# Fitting a nanobody to HigB, swap by swap

The surface this nanobody covered was a stretch of β-strands and neighboring loops, with aromatic side chains lying among charged ones. It belongs to HigB, an mRNA-cleaving toxin from Pseudomonadota.

The target sequence: MHLISNKALLDFSARQPAARIPLQTWRKAIETRSFVNYADIKNVFNATDRVGDYYIFGIGGNKYRVITWINFIQQKVYVRHVFTHQEYNKWKP

The starting nanobody: QLQLQESGPGLVKPSETLSLTCTVSGGSVSNSLAAWGWIRQPPGKGLEWIGHIFVGESPDYNPSLENRVTISVDTSKNQFSLKLSSVTAADTAVYYCARIRSPTAENIGFSVRGQGTLVTVSS

Modelled complex:
Amino acid sequence: MHLISNKALLDFSARQPAARIPLQTWRKAIETRSFVNYADIKNVFNATDRVGDYYIFGIGGNKYRVITWINFIQQKVYVRHVFTHQEYNKWKP
Amino acid sequence: QLQLQESGPGLVKPSETLSLTCTVSGGSVSNSLAAWGWIRQPPGKGLEWIGHIFVGESPDYNPSLENRVTISVDTSKNQFSLKLSSVTAADTAVYYCARIRSPTAENIGFSVRGQGTLVTVSS
Repeated sequence: MHLISNKALLDFSARQPAARIPLQTWRKAIETRSFVNYADIKNVFNATDRVGDYYIFGIGGNKYRVITWINFIQQKVYVRHVFTHQEYNKWKP
Repeated sequence: QLQLQESGPGLVKPSETLSLTCTVSGGSVSNSLAAWGWIRQPPGKGLEWIGHIFVGESPDYNPSLENRVTISVDTSKNQFSLKLSSVTAADTAVYYCARIRSPTAENIGFSVRGQGTLVTVSS
């Protein structure tokens, strides 16, 4: 899938340096694969949650959350937020 | 409470451009989390995803329509719009504006939808 955008991951990594490697590993895993639905995502990323309009990836042993909106038809992943676990717990979508 | 309302002509002549506007109330069209979009349902058929846009980003369109579709946002009016050019009778449908959930080939979802407006393409 095409990730839109790596800038969101890099901006988060600037304020959370320990997130850079796990987020870039996740990006590469997303960009080398195609997914057709939620079940297909869970086969690769079994800890992914579906909440409302979004797919939420747990990264770095659940230290970080990537909030995504996914166009499965166009194979595009839109990064909406990148949170620490604490930020995610306060977030109301 | 977020509400969406379609407006525009219910009758369009073949070869002309279908133009609809969605007015957003109870929320802001500038919400960067929202995929604002259009869905249609031709008579006796299922829902078809037309396209969507995140404010400030390039729109995504259904490949079957992409040559004829323009979706845009007017943040000053809290509105987003659809233009579908070169219409034929096959474009007759109920058109809905919506906050779109992640679409799949098999399932078009939305968290909020307008009431819908019938657009008939006829001479």

Every structure and binding effect here was predicted by computer, not measured. Residues are numbered sequentially along each chain, without an antibody scheme, and CDR1, CDR2 and CDR3 are the nanobody's binding loops.

## 1. I100L

The verdict on I100L, in CDR3, was stabilizing for predicted binding, and the swap was kept. Both residues made a backbone hydrogen bond to the target's W69, but only isoleucine also rested against it. These contacts did not explain the gain.

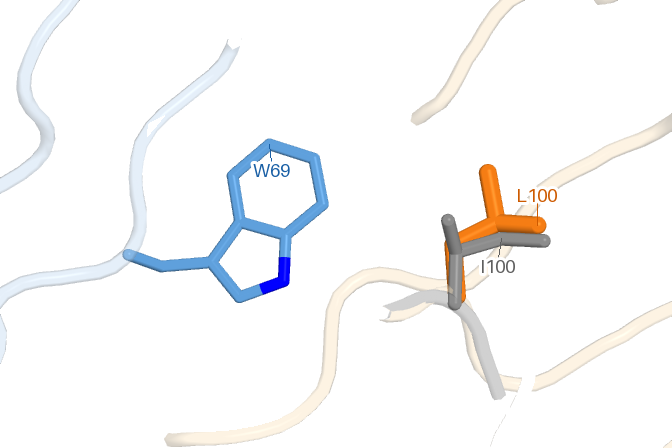
I100L beside target W69, with the old side chain gray, the new one orange and target residues blue. In every panel, a dashed line is a polar contact in that particular model; the text counts only contacts that most of the models share.

## 2. T104F

As far as modelled binding went, T104F in CDR3 was highly detrimental. Threonine had leaned on the target's F72. A phenyl ring may have been too bulky there, but the variant could not be placed reliably, so the cause remained uncertain.

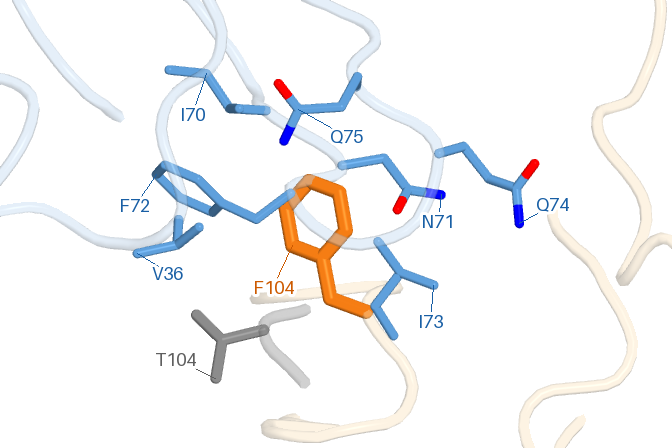
T104F laid onto the earlier design's pose, near target V36 and I70 through Q75.

## 3. P103L

For P103L in CDR3, predicted binding was much higher, and the swap was carried forward. Leucine kept proline's contacts with the target's W69 and N71, lost I73, and extended the backbone hydrogen bonding from F72 to I70. Unlike proline, leucine has a backbone NH to donate, which probably helped the chains pair. Next door, binder S102 left target F72 and gained a backbone bond to D53.

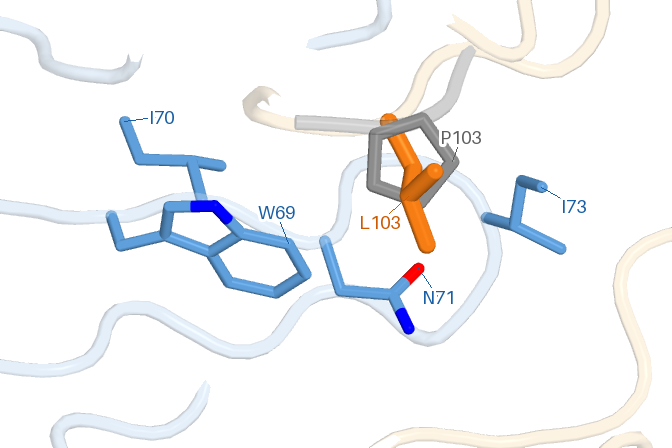
P103L with target W69, I70, N71 and I73.

## 4. S32R

The CDR1 swap S32R left predicted affinity about level and was not adopted. Either residue bonded to the target's R80 through its own backbone, which may be why the side chain mattered little.

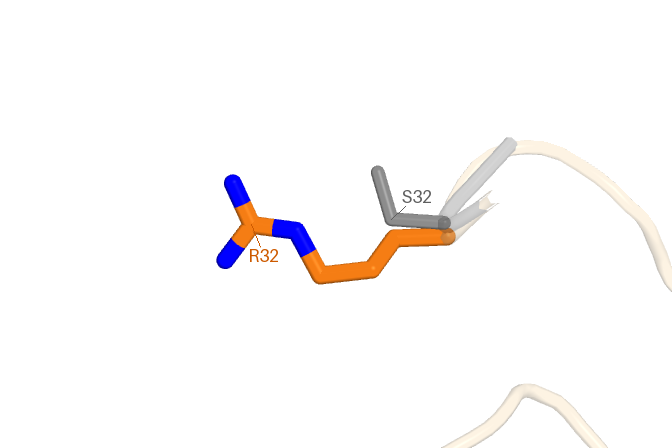
S32R, with no target residue near enough to draw.

## 5. F54W

F54W, in CDR2, probably made a far worse binder, according to the prediction. Tryptophan touched the target's W69, Y78 and R80, as phenylalanine had. However, binder L33 shifted its packing from target R80 to Y54, binder D60 stopped packing against K76, and binder R99 lost its hydrogen bond to Y54. The larger ring may have nudged the surrounding interface out of place.

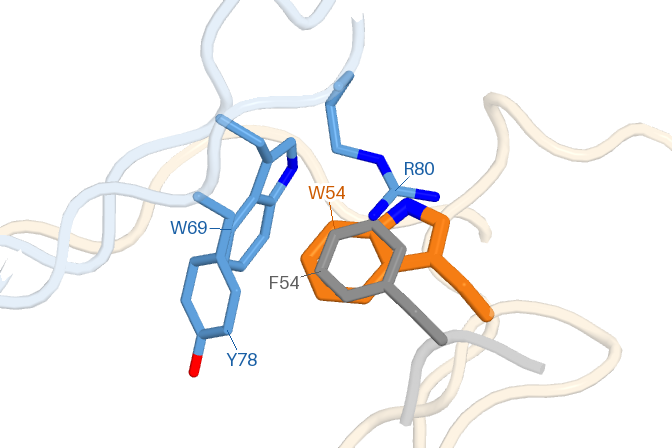
F54W with target W69, Y78 and R80.

## 6. E57R

The computed verdict on E57R, also in CDR2, was strongly destabilizing for binding. Glutamate had formed a salt bridge with the target's R80, and arginine put a positive charge there instead, probably turning attraction into repulsion. Binder H52 also lost contact with target Y78.

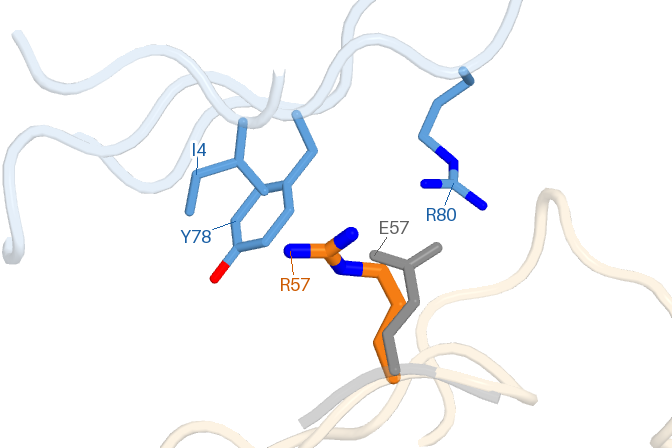
E57R with target I4, Y78 and R80.

## 7. D60H

Where predicted binding was concerned, D60H in CDR2 was very harmful. Aspartate had lain against the target's K76 and formed a salt bridge with it. Histidine preserved a hydrogen bond to target Y78 and added packing there, but let go of K76. The negative charge seemed worth more than the new ring contact.

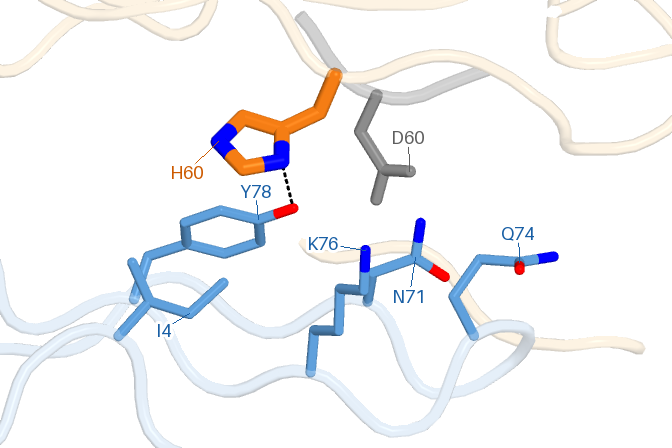
D60H with target I4, N71, Q74, K76 and Y78.

## 8. F54L

For F54L, computed binding was much lower. Leucine still reached the target's W69, Y78 and R80, but CDR1 rearranged: despite some new contacts, binder L33 lost its backbone bond to target Y54 and its packing against H81. Binder H52 also parted from target Y78. With both a larger and a smaller replacement faring badly, this spot appeared to suit phenylalanine's particular shape.

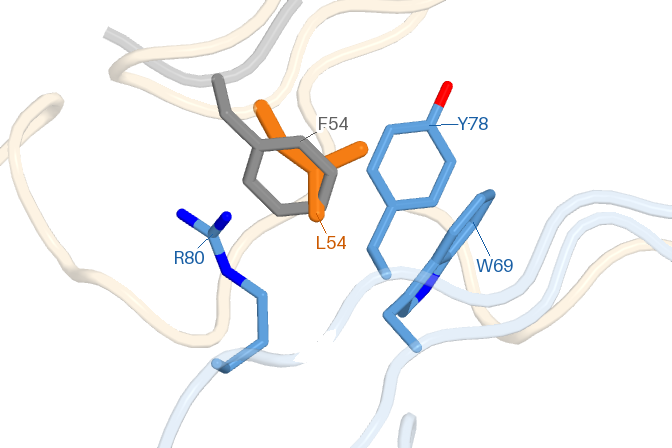
F54L with target W69, Y78 and R80.

## 9. L100I

L100I, which restored the original residue, brought a predicted affinity loss, so leucine stayed. Isoleucine regained its packing against the target's W69, and some contacts appeared elsewhere. But binder S102 lost its hydrogen bonds to target D53 and its contact with Y55. Isoleucine branches close to the backbone and may have constrained CDR3, which would fit the first trial too.

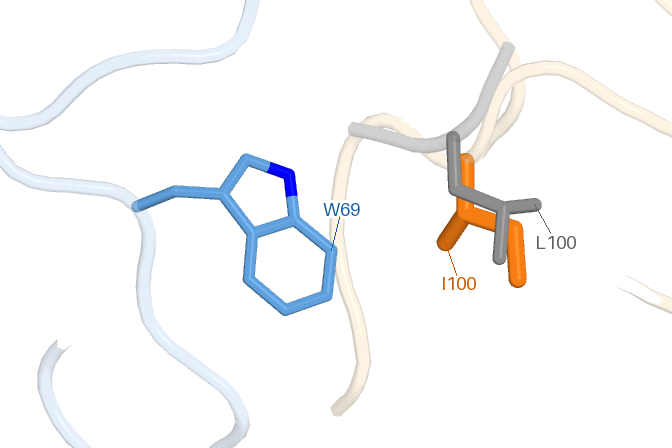
L100I beside target W69.

## 10. L103F

L103F was predicted to make a better binder, and this became the best design so far. Phenylalanine held the backbone bonds to the target's I70 and F72 and the packing against W69 and N71, while also reaching I73. It seemed to combine leucine's backbone pairing with the hydrophobic contact proline had made. Binder T104 also picked up target N37.

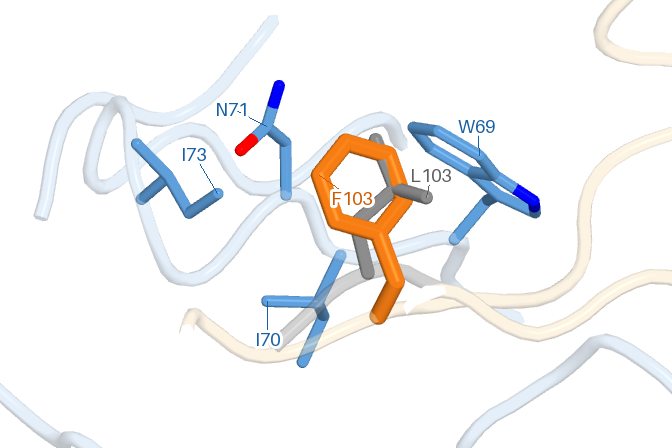
L103F with target W69, I70, N71 and I73.

## 11. S32Q

The verdict on S32Q was neutral for predicted binding, and serine stayed. The backbone bond to the target's R80 persisted, as it had with arginine, again suggesting that this side chain contributed little.

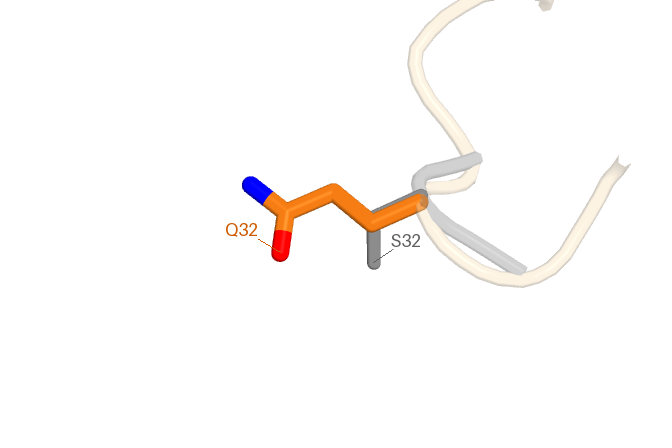
S32Q, with no target residue within drawing range.

## 12. F103G

As far as expected binding went, F103G was severely detrimental. Glycine only grazed the target's Y55, I70 and F72, without phenylalanine's packing or backbone bonds. Binder T104 slipped off target F72, and binder R101 came near the like-charged target R50. A free backbone NH was apparently not enough: the loop probably needed a substantial side chain to hold it in place.

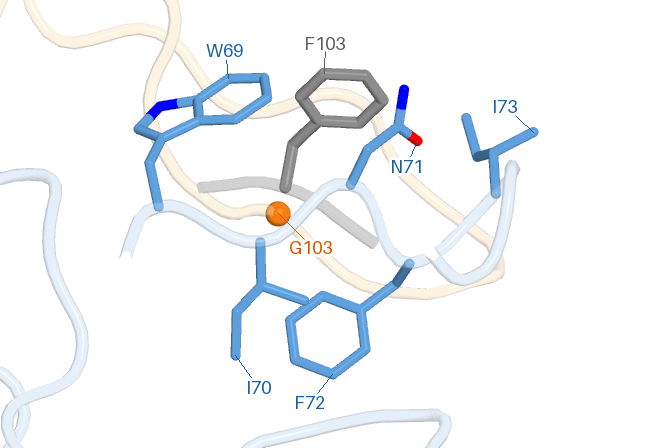
F103G with target W69 through I73.

## 13. S102K

For S102K in CDR3, predicted binding was far lower. Serine had nestled against the target's Y55 and I70, hydrogen bonding to the backbones of D53 and I70. Lysine lost all this and brought its positive charge close to target R50, while binder F103 lost its bond to I70. Both length and charge probably counted against it.

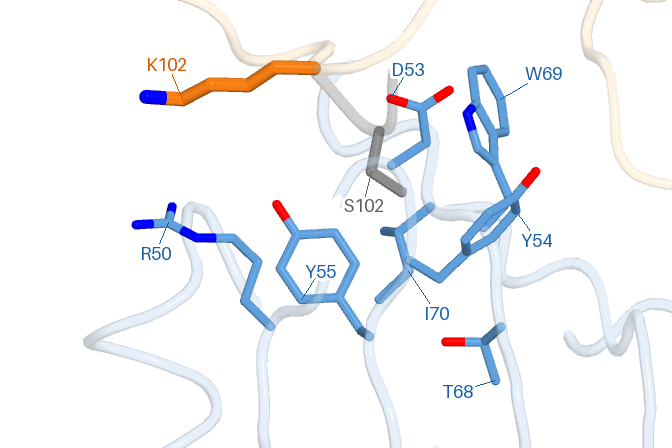
S102K with target R50, D53, Y55, I70 and their neighbors.

## 14. A105W

The CDR3 swap A105W led to a loss of predicted affinity. Alanine had only brushed the target's I73, whereas tryptophan settled against it. The added contact did not explain the decline, but it showed that touching more of the target need not help.

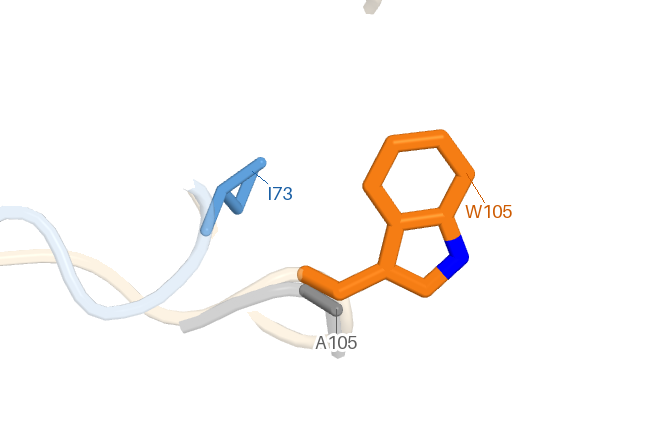
A105W beside target I73.

## 15. L33F

L33F, in CDR1, was probably a neutral change by the prediction, and was not kept. Phenylalanine retained leucine's backbone bond to the target's Y54 and its contacts with R80 and H81. It added packing against target Y54, I67 and W91, and binder A105 met target I73, all without evident benefit.

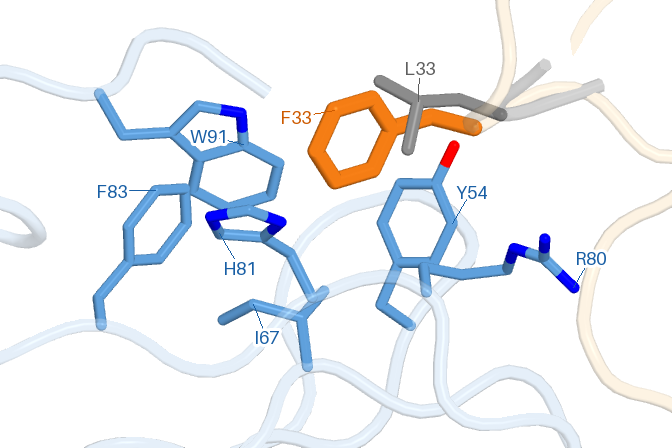
L33F with target Y54, I67, R80, H81, F83 and W91.

## 16. Y61N

Y61N, in CDR2, came out neutral for modelled binding, and tyrosine stayed. Its backbone had hydrogen bonded to the target's Q74, which asparagine scarcely reached. That bond to a target loop appeared dispensable.

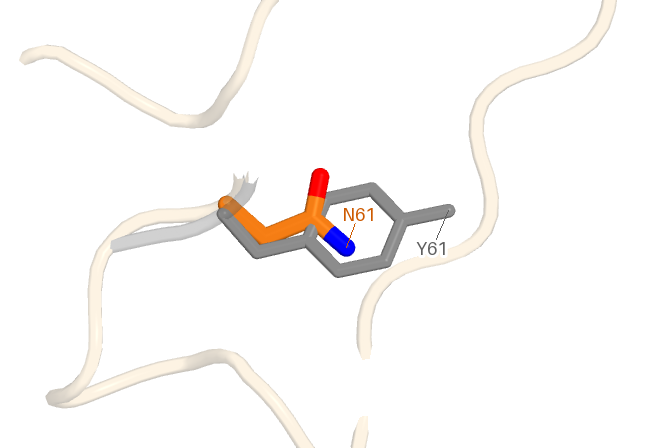
Y61N, with no target residue close enough to show.

## 17. L33I

As for predicted binding, L33I made little difference, so leucine remained. Isoleucine kept the backbone bond to the target's Y54 and the contacts with R80 and H81, adding some packing against Y54. Together with L33F, this suggested room for several hydrophobic shapes.

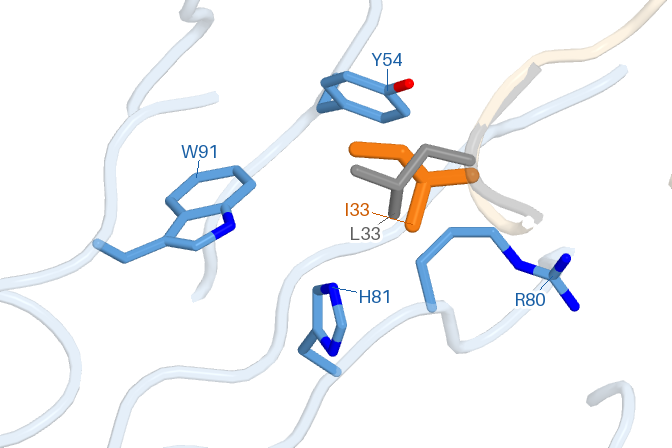
L33I with target Y54, R80, H81 and W91.

## What HigB wants from a binder

The best design overall carried I100L and P103F, the latter reached by way of leucine. It was predicted to bind far better than the start, with a confidently modelled interface.

Its sequence: QLQLQESGPGLVKPSETLSLTCTVSGGSVSNSLAAWGWIRQPPGKGLEWIGHIFVGESPDYNPSLENRVTISVDTSKNQFSLKLSSVTAADTAVYYCARLRSFTAENIGFSVRGQGTLVTVSS

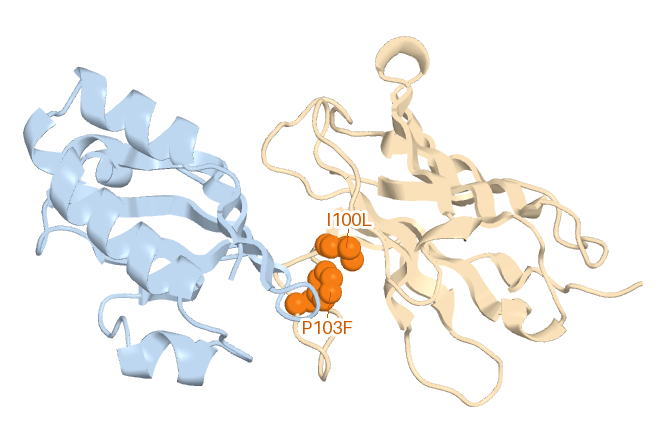
The final complex, with HigB pale blue, the nanobody pale orange and the side chains that differ from the start as orange spheres.

The predictions favored a CDR3 that paired its backbone with the target's D53, I70 and F72. That worked best with leucine at binder position 100, a small serine at 102, and a large hydrophobic residue with a free backbone NH at 103, where phenylalanine spanned target W69, N71 and I73.

In CDR2, they favored phenylalanine at 54 against target W69, Y78 and R80, with acidic residues at 57 and 60 facing R80 and K76. Binder R99 and R101 formed salt bridges with target D53, though neither was varied. Binder positions 32, 33 and 61 tolerated the swaps tried without improving.

The predictions argued against positive charge at binder 57 or 102, removing the acid at 60, resizing F54, glycine at 103, and bulky aromatic rings at 104 or 105.